Design review of a minibinder against a Listeriaceae ABM domain-containing protein

The binder covers a stretch of strand and neighbouring helices on an ABM domain-containing protein from Listeriaceae. This surface offers exposed backbone and a hydrophobic patch bordered by lysines. All structures and binding outcomes here come from prediction, not measurement.

Target sequence: MKIAFGLITKFKAHPGNRKALVNILLEAATGLDKYNACIQYVVSVNEDDPDTVIVTEVWTDSGHHKASLDNEEVKAVIERAKPLIASIEKSVSMDVVGGKGL

Starting binder sequence: SPSRKLRRYAREMVELAKQEDSKGFFRAVKKYRKLLSKKERKELKRVVDEMKEEEADSEEMKRIFAQHGFALQLLV

This is the structural model for those sequences.
């Protein structure tokens, strides 16, 4: 039984730009603290691929996630991230069925 | 009404979304960001969103169409 909407996005930053991309996405995460519909927004990296950034999100529903993309503060963050992103390698949407912290 | 060109591009992007082809979808975003004016990119996004709404006939399709929202925002 679905209780939330989940999303994982794997970004590839341009070489040398991963730290800048991470910082911008963490700024977005801070702005989401006031959104009750955003349950989790986690930014992760790994050492095996120095250009990769993975964002894991949980939202009450996909509608609130879609609406957040129209928010002016969110759009400003996306605009700043745009030149740092070489590719979006994968986006996976998910039916969240439960878990610790939910 | 959107030009025939923009409808063709939107159809391509919606099909990539249905296939869950994330790399392909982002490549289309990059291509059209380079090829189109800012005004045309906004119109293309509107047509893509319109097609997704028209064709989202199940909860699973709605979820799949939500998958590339960030990438689509990079278009404009």
């Amino acid at each position: 039984m679905k209780i939330a909407f989940g999303l994982i996005t794997k970004f590839k930053a341009h070489p040398g730009n991963r730290k800048a991309l991470v910082n911008i996405l963490l700024e977005a995460a801070t702005g989401l603290d006031k959104y009750n519909a955003c349950i989790q927004y986690v930014v992760s990296v790994n050492e095996d691929d120095p250009d990769t950034v993975i964002v894991t999100e949980v939202w009450t529903d996909s509608g609130h996630h879609k609406a957040s993309l129209d928010n002016e503060e969110v759009k400003a963050v996306i605009e700043r991230a745009k030149p740092l992103i070489a590719s979006i390698e994968k986006s996976v949407s998910m039916d969240v069925v439960g878990g610790k912290g939910l | 009404s959107p030009s025939r060109k923009l409808r063709r591009y939107a159809r391509e992007m919606v099909e990539l979304a249905k296939q869950e082809d994330s790399k392909g979808f982002f490549r289309a975003v990059k291509k059209y960001r380079k090829l189109l004016s800012k005004k045309e990119r906004k119109e293309l996004k509107r047509v893509v969103d319109e097609m997704k709404e028209e064709e989202a006939d199940s909860e699973e399709m709605k979820r799949i169409f939500a998958q590339h929202g960030f990438a689509l925002q990079l278009l404009v």

The 76-residue binder meets the target mainly through helices 2 and 4. Each mutant is made from the reference, the best design so far, and compared with it. Replacements carry forward only when a mutant becomes the reference.

1. The binder receives lysine in place of Arg33 and leucine in place of Gln67. The predicted outcome for binding is a steep decline. In the reference, Arg33 rests against target Lys82, and Gln67 hydrogen-bonds to target Ser91 and Ser93. Leucine's side chain cannot make those bonds, which may matter, but the mutant has no reliable docked structure to inspect.

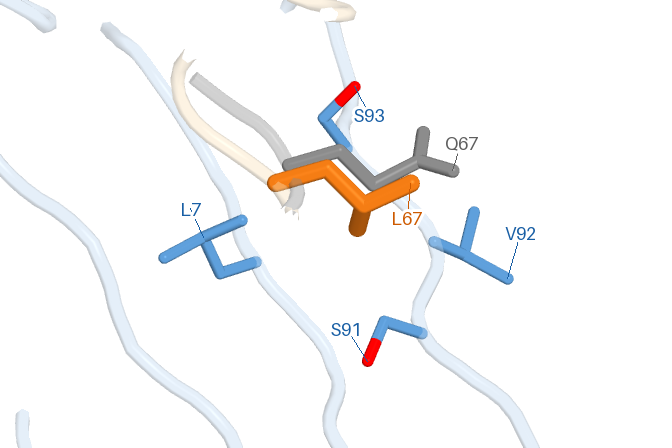
Leucine in place of Gln67 near target Ser91, Val92 and Ser93, with the old side chain gray, the new one orange and target residues blue. Throughout, dashed lines are the polar contacts of just the one model drawn; the text follows the consensus of the predictions, so the two can differ.

2. As I read the prediction, glutamine in place of Glu20 with histidine in place of Phe26 is a loss for binding. On helix 2, histidine gains a hydrogen bond to the backbone of target Ile88 but gives up phenylalanine's contact with target Ile85 and Ala86. Loop position 20 loses only a marginal contact, while binder Asp49 loses its salt bridge to target Lys66.

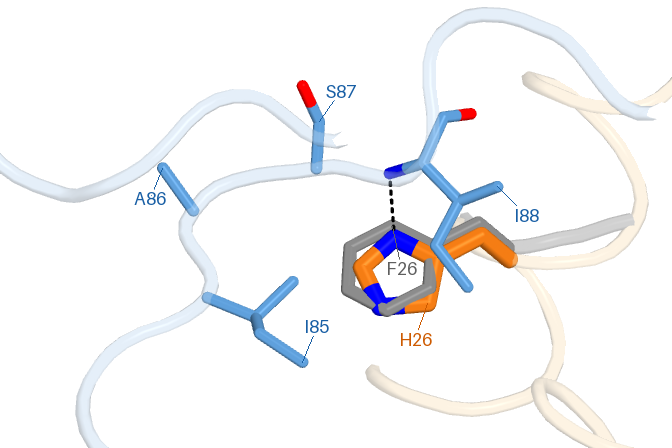
Histidine in place of Phe26, beside target Ile85 through Ile88.

3. Against the target, the mutant with leucine in place of Glu20 and serine in place of Gln73 is predicted to perform worse than the reference. Gln73 on helix 4 lies against target Lys75 and Ile78, whereas the shorter serine reaches only Ile78. Leu20 finds no lasting partner, and either replacement could be responsible.

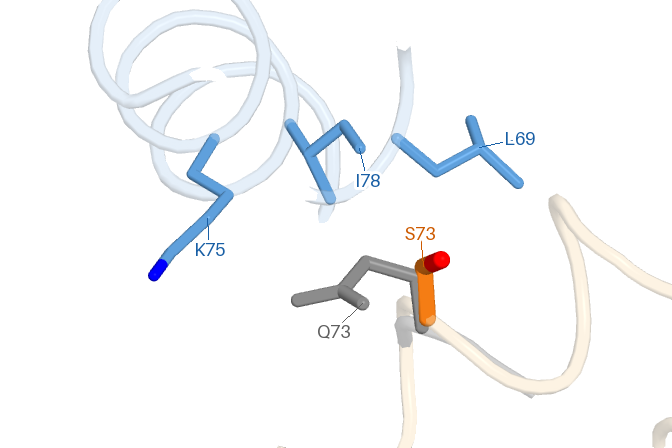
Serine in place of Gln73, near target Leu69, Lys75 and Ile78.

4. With leucine in place of Gly69, the modelled complex binds about as tightly as the reference. Glycine on helix 4 only grazes target Leu69, while leucine settles against target His65, Lys66 and Leu69. Binder Asp49 loses its salt bridge, perhaps offsetting the added packing.

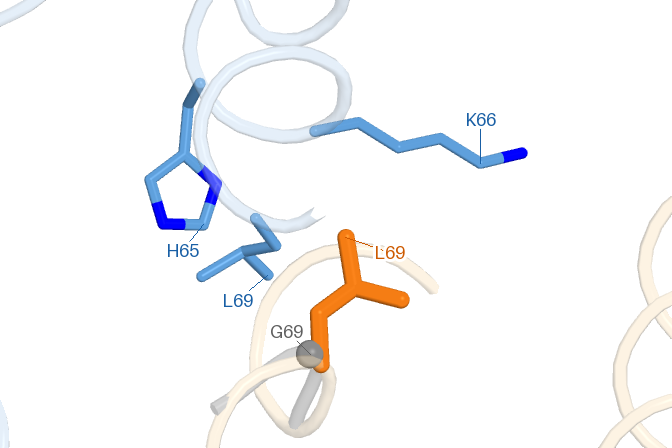
Leucine in place of Gly69, beside target His65, Lys66 and Leu69.

5. Helix 4 receives phenylalanine in place of Arg63. The computed outcome is a large decline in binding. Arginine hydrogen-bonds to target Ser93 and pairs with target Asp95. Phenylalanine keeps the bond from its own backbone and touches target Phe5, but loses the polar side-chain contacts. A bulky ring probably suits this partly polar site poorly.

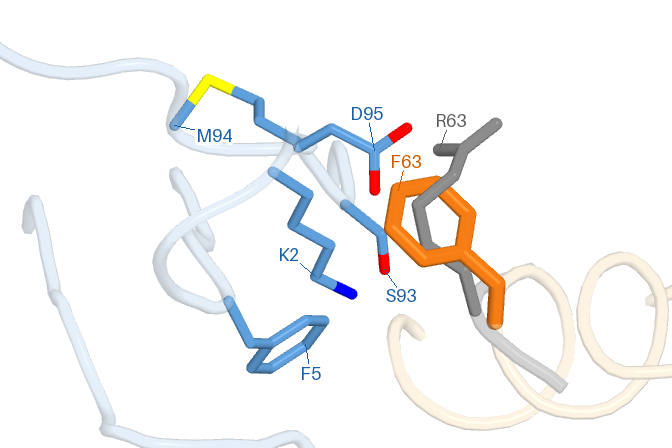
Phenylalanine in place of Arg63, near target Phe5, Ser93, Met94 and Asp95.

6. Isoleucine in place of Ser22 with leucine in place of Gln67 reads as a predicted loss for binding. Both new side chains lie along the target strand, but neither can hydrogen-bond to the backbone of target Ser91 as its predecessor does. Covering polar backbone with large nonpolar groups is a plausible cost, despite a new salt bridge from binder Glu53 to target Lys66, which replaces that of binder Asp49.

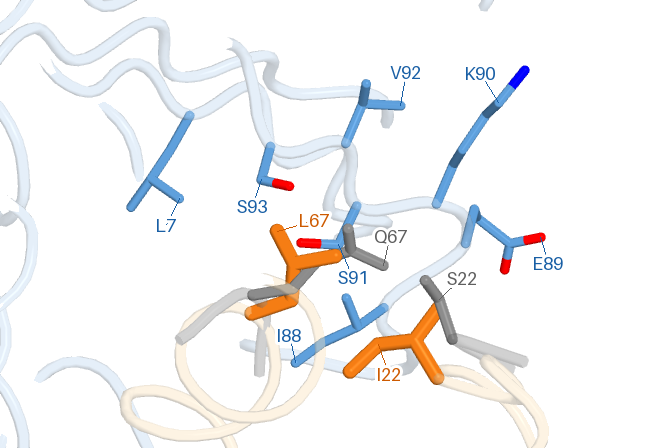
Leucine in place of Gln67 and isoleucine in place of Ser22, along target Ile88 through Ser93.

7. The mutant with leucine in place of Asp49, tyrosine in place of Arg63, glycine in place of Ala71 and alanine in place of Leu74 is expected to perform far worse than the reference. No dependable complex emerges. The replacements remove the charges that pair with target Lys66 and Asp95 and shorten a side chain touching target Lys82 and Ile85. Glycine may also loosen helix 4.

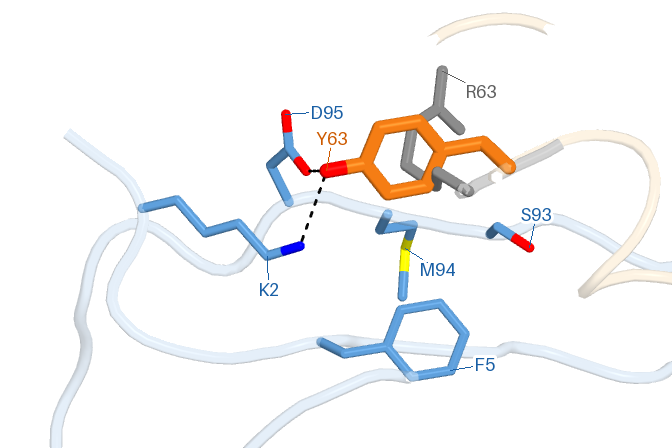
Tyrosine in place of Arg63, near target Phe5, Ser93 and Asp95.

8. With leucine in place of Phe26, tyrosine in place of Arg63, glycine in place of Ala71 and glutamate in place of Gln73, the complex is predicted to bind far less tightly than the reference. The binder's placement is uncertain. Tyr63 and Gly71 recur from the previous mutant and are suspects, though losing the ring against target Ile85 through Ile88 could also contribute.

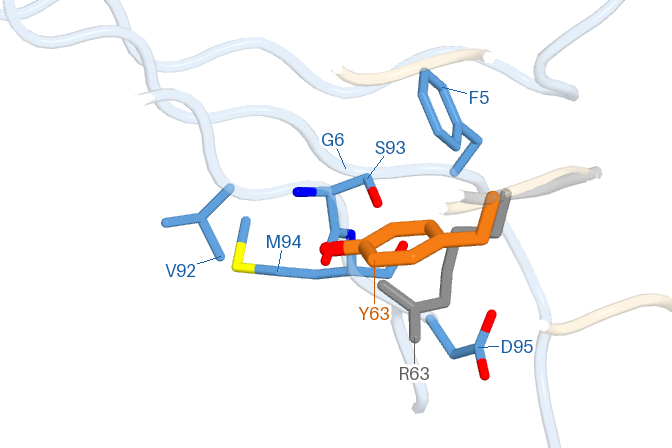
Tyrosine in place of Arg63, overlaid on the reference pose near target Phe5, Ser93 and Asp95.

9. The binder takes isoleucine in place of Lys23, methionine in place of Arg33, glutamine in place of Arg63 and aspartate in place of Phe70. Predicted binding declines sharply, with no convincing docking. Phe70 normally sits against target Phe11, Ile78 and Ile85, where burying a charge should be costly. The partners of target Glu89 and Asp95 also disappear, so the blame cannot be assigned.

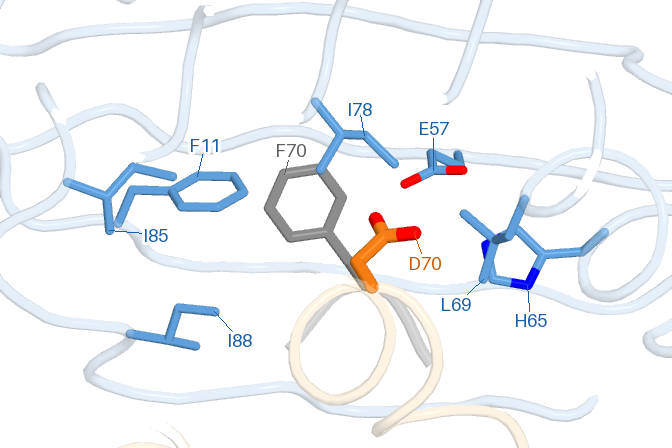
Aspartate in place of Phe70, overlaid on the reference pose near target Phe11, Ile78 and Ile85.

10. The way I see it, arginine in place of Ile64 is a loss for predicted binding. Either residue at this helix 4 position only brushes target Ser93. However, neighbouring binder Arg63 loses hydrogen bonds to target Ser93 and contact with target Met94, suggesting an indirect disturbance.

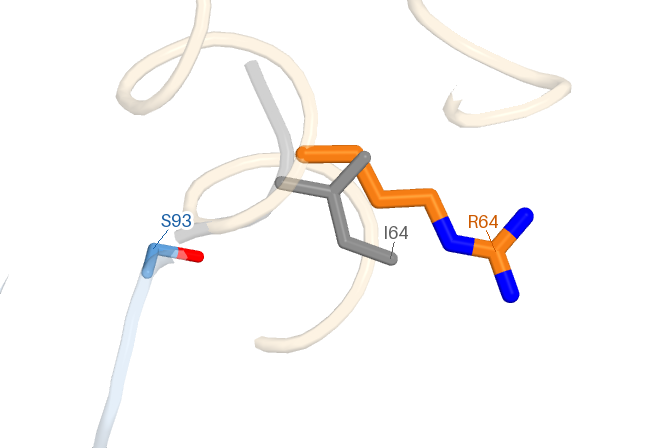
Arginine in place of Ile64, near target Ser93.

11. Against the target, the mutant with alanine in place of Ser22, histidine in place of Phe26, glutamate in place of Arg33 and leucine in place of Gly69 is predicted to perform better, and it becomes the reference. Glu33 forms a salt bridge with target Lys82, which previously faced a like charge. Ala22 gives up serine's hydrogen bond, but His26 and the backbone of binder Lys23 both bond to the backbone of target Ile88. Binder Leu69 adds packing on target His65, Lys66 and Leu69. The charge reversal is an attractive explanation, although no mutant isolates it.

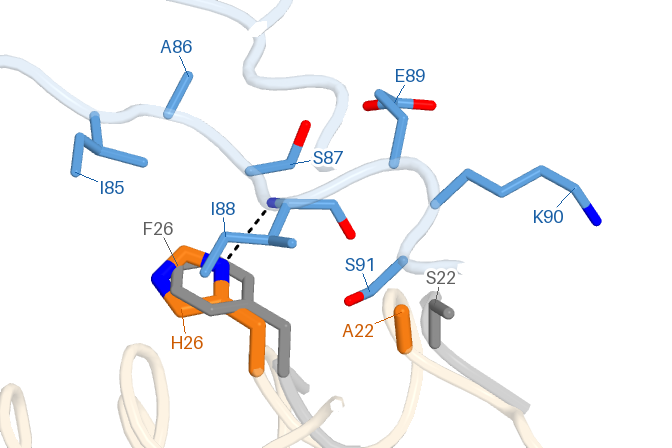
Histidine in place of Phe26 and alanine in place of Ser22, along target Ile85 through Ser91.

12. With glutamate in place of Asp49, the complex is computed to bind about as tightly as the reference. This helix 3 position has already lost its salt bridge to target Lys66, and the longer acid finds no stable contact either.

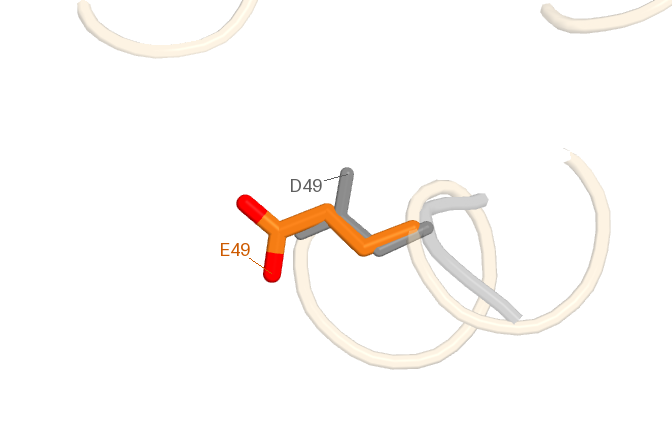
Glutamate in place of Asp49, with no target residue close enough to draw.

13. The binder receives arginine in place of Lys5 and glutamate in place of Asp57. The predicted outcome is a large decline, with no trustworthy bound arrangement. Neither original residue, in helix 1 and a loop respectively, holds the target, and both charges are preserved. The contacts do not explain this result.

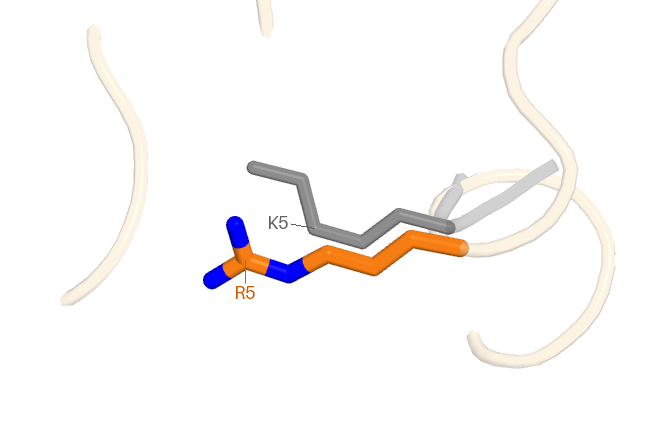
Arginine in place of Lys5, overlaid on the reference pose with no target residue nearby.

14. On my reading, isoleucine in place of Val47 with serine in place of Arg63 is a predicted gain for binding, and both enter the reference. Ser63 hydrogen-bonds to target Ser93 without arginine's salt bridge to target Asp95, so that bridge appears dispensable. Ile47 on helix 3 makes no persistent target contact, and binder Gln67 loses bonds to the target backbone. These contacts leave the gain unexplained.

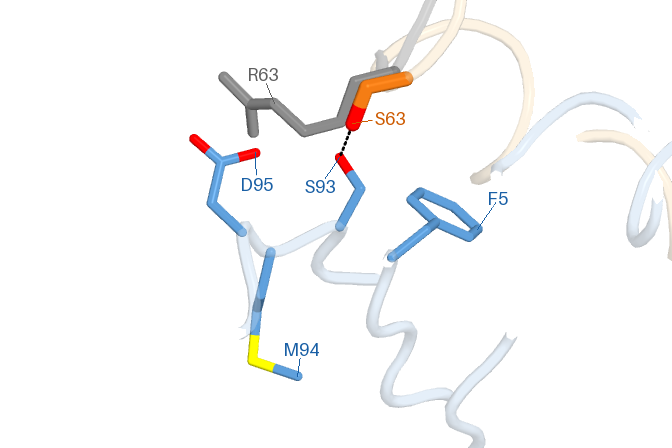
Serine in place of Arg63, near target Phe5, Ser93, Met94 and Asp95.

15. The mutant with histidine in place of Lys23, valine in place of Lys30 and tryptophan in place of both Phe70 and Leu74 is expected to perform worse than the reference. The tryptophans add contact with target Ala81 and Ile85. Helix 2, however, loses its salt bridge to target Glu89 and its bonds to the backbone of target Ala86 and Ile88, which may outweigh the extra packing.

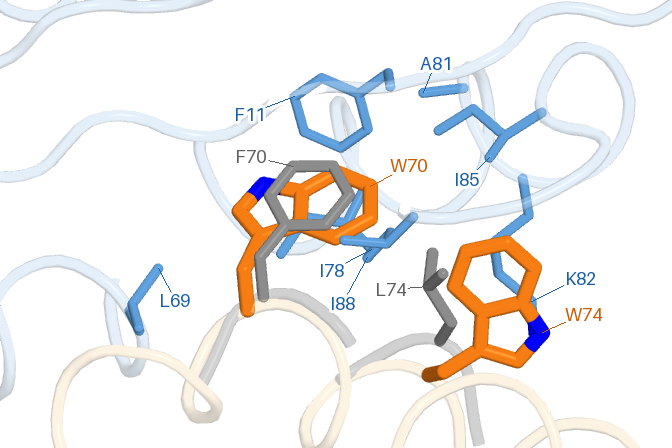
Tryptophan in place of Phe70 and Leu74, near target Phe11, Ile78, Ala81, Lys82 and Ile85.

16. With methionine in place of Lys52, the modelled complex binds more tightly, and this mutant becomes the reference. Neither side chain on helix 3 steadily touches the target, so direct contacts offer no explanation. Removing a positive charge might ease the approach to a lysine-rich surface.

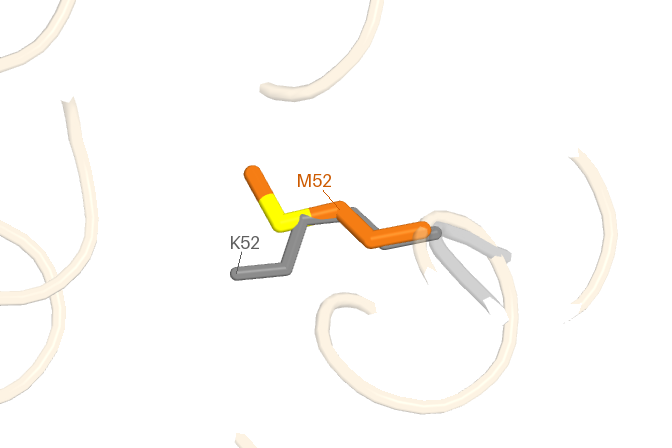
Methionine in place of Lys52, with no target residue close enough to draw.

17. The binder takes leucine in place of Met13, tryptophan in place of His26, arginine in place of Leu69 and leucine in place of Ala71. Computed binding declines steeply. Arg69 brings a like charge close to target Lys66, while Leu13 stays off the interface. Trp26 and Leu71 add packing but may crowd the strand: position 26 shifts its hydrogen bond from target Ile88 to Ala86, and binder Lys23, Lys30 and Ser63 lose hydrogen bonds.

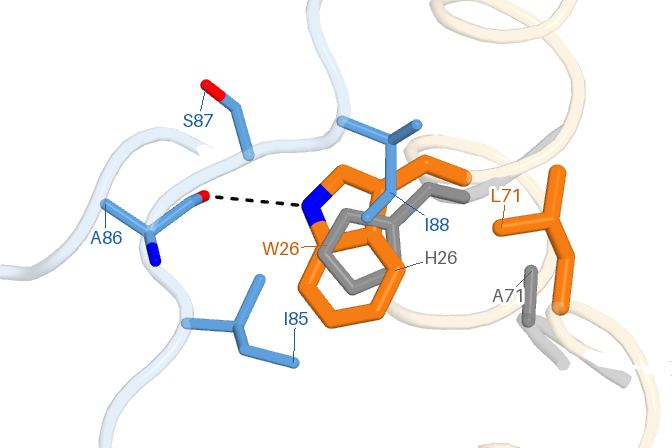
Tryptophan in place of His26 and leucine in place of Ala71, beside target Ile85 through Ile88.

18. Taken together, lysine in place of Ala22, asparagine in place of Lys62, glutamate in place of Gln67 and aspartate in place of Gln73 are a heavy predicted loss for binding. The mutant cannot be placed with confidence. Judging from the reference, Lys22 would meet target Lys90, Glu67 would put a charge against target Ser91 through Ser93, and Asp73 would offer target Ile78 less packing. Position 62 is peripheral.

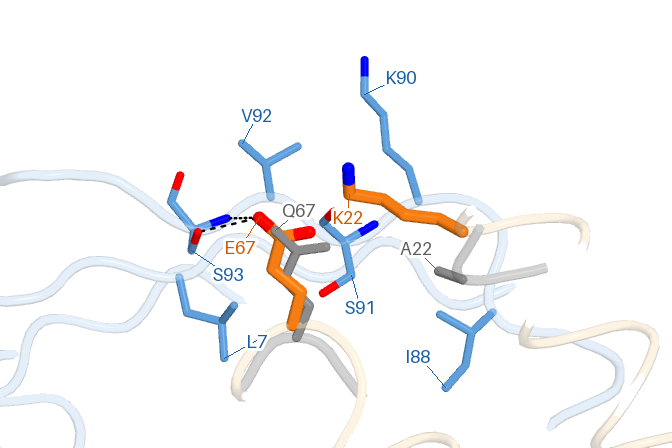
Glutamate in place of Gln67 and lysine in place of Ala22, near target Lys90 through Ser93.

19. Against the target, the mutant with serine in place of Ala22, arginine in place of Glu33, glutamine in place of Glu43 and glycine in place of Ala66 is predicted to perform far worse than the reference. Ser22 regains its bond to target Ser91, but binder Lys23 loses its backbone bond to target Ile88. Arg33 forfeits the salt bridge to target Lys82, and Gly66 the packing on target Phe5. Gln43 has no lasting contact. Several of these losses probably contribute.

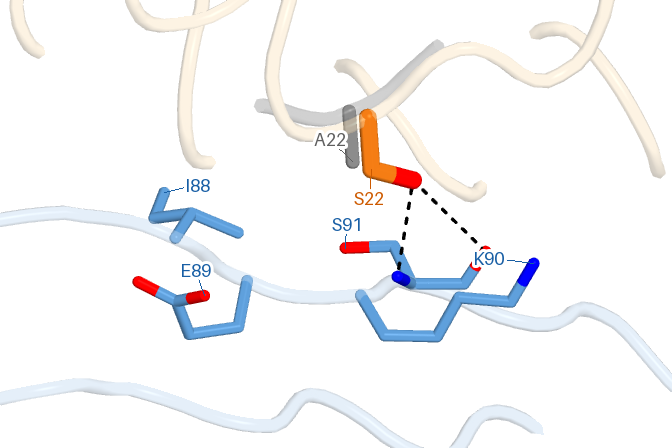
Serine in place of Ala22, beside target Ile88 through Ser91.

The best design overall is mutant 16, predicted to bind far better than the start. It carries Ala22, His26, Glu33, Ile47, Met52, Ser63 and Leu69.

Final binder sequence: SPSRKLRRYAREMVELAKQEDAKGFHRAVKKYEKLLSKKERKELKRIVDEMMEEEADSEEMKSIFAQHLFALQLLV

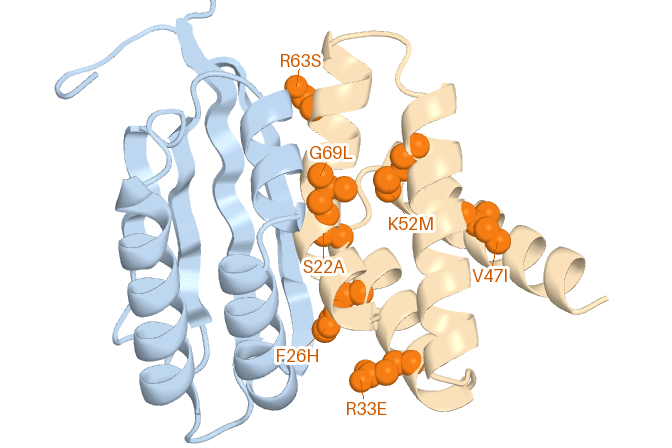
The final complex, with the target pale blue, the binder pale orange and side chains that differ from the start as orange spheres.

The predictions favor a binder that hydrogen-bonds along the target strand while covering the adjacent hydrophobic patch. On helix 2, that means small Ala22, Lys23 paired with target Glu89, His26 and Lys30 bonded to the target backbone, and acidic Glu33 facing target Lys82. Ala22, His26 and Glu33 improve the prediction only as part of a group, and His26 also appears in a losing pair.

On helix 4, they favor small, polar Ser63 and a neutral amide at Gln67 beside target Ser93, with Ala66 against target Phe5. Hydrophobic Phe70 and Leu74, helped by the long side chain of Gln73, cover the patch around target Ile78, and binder Leu69 lies against target Lys66 and Leu69. Away from the interface, methionine is preferred to lysine at binder position 52.

The clearest things to avoid in the binder are an aromatic ring at 63 and arginine at 64. Combined mutants also argue against positive charges facing the target's lysines, leucine at 67, acids at 67 or 70, new glycines in helix 4, and bulk gained at the expense of hydrogen bonds to the strand.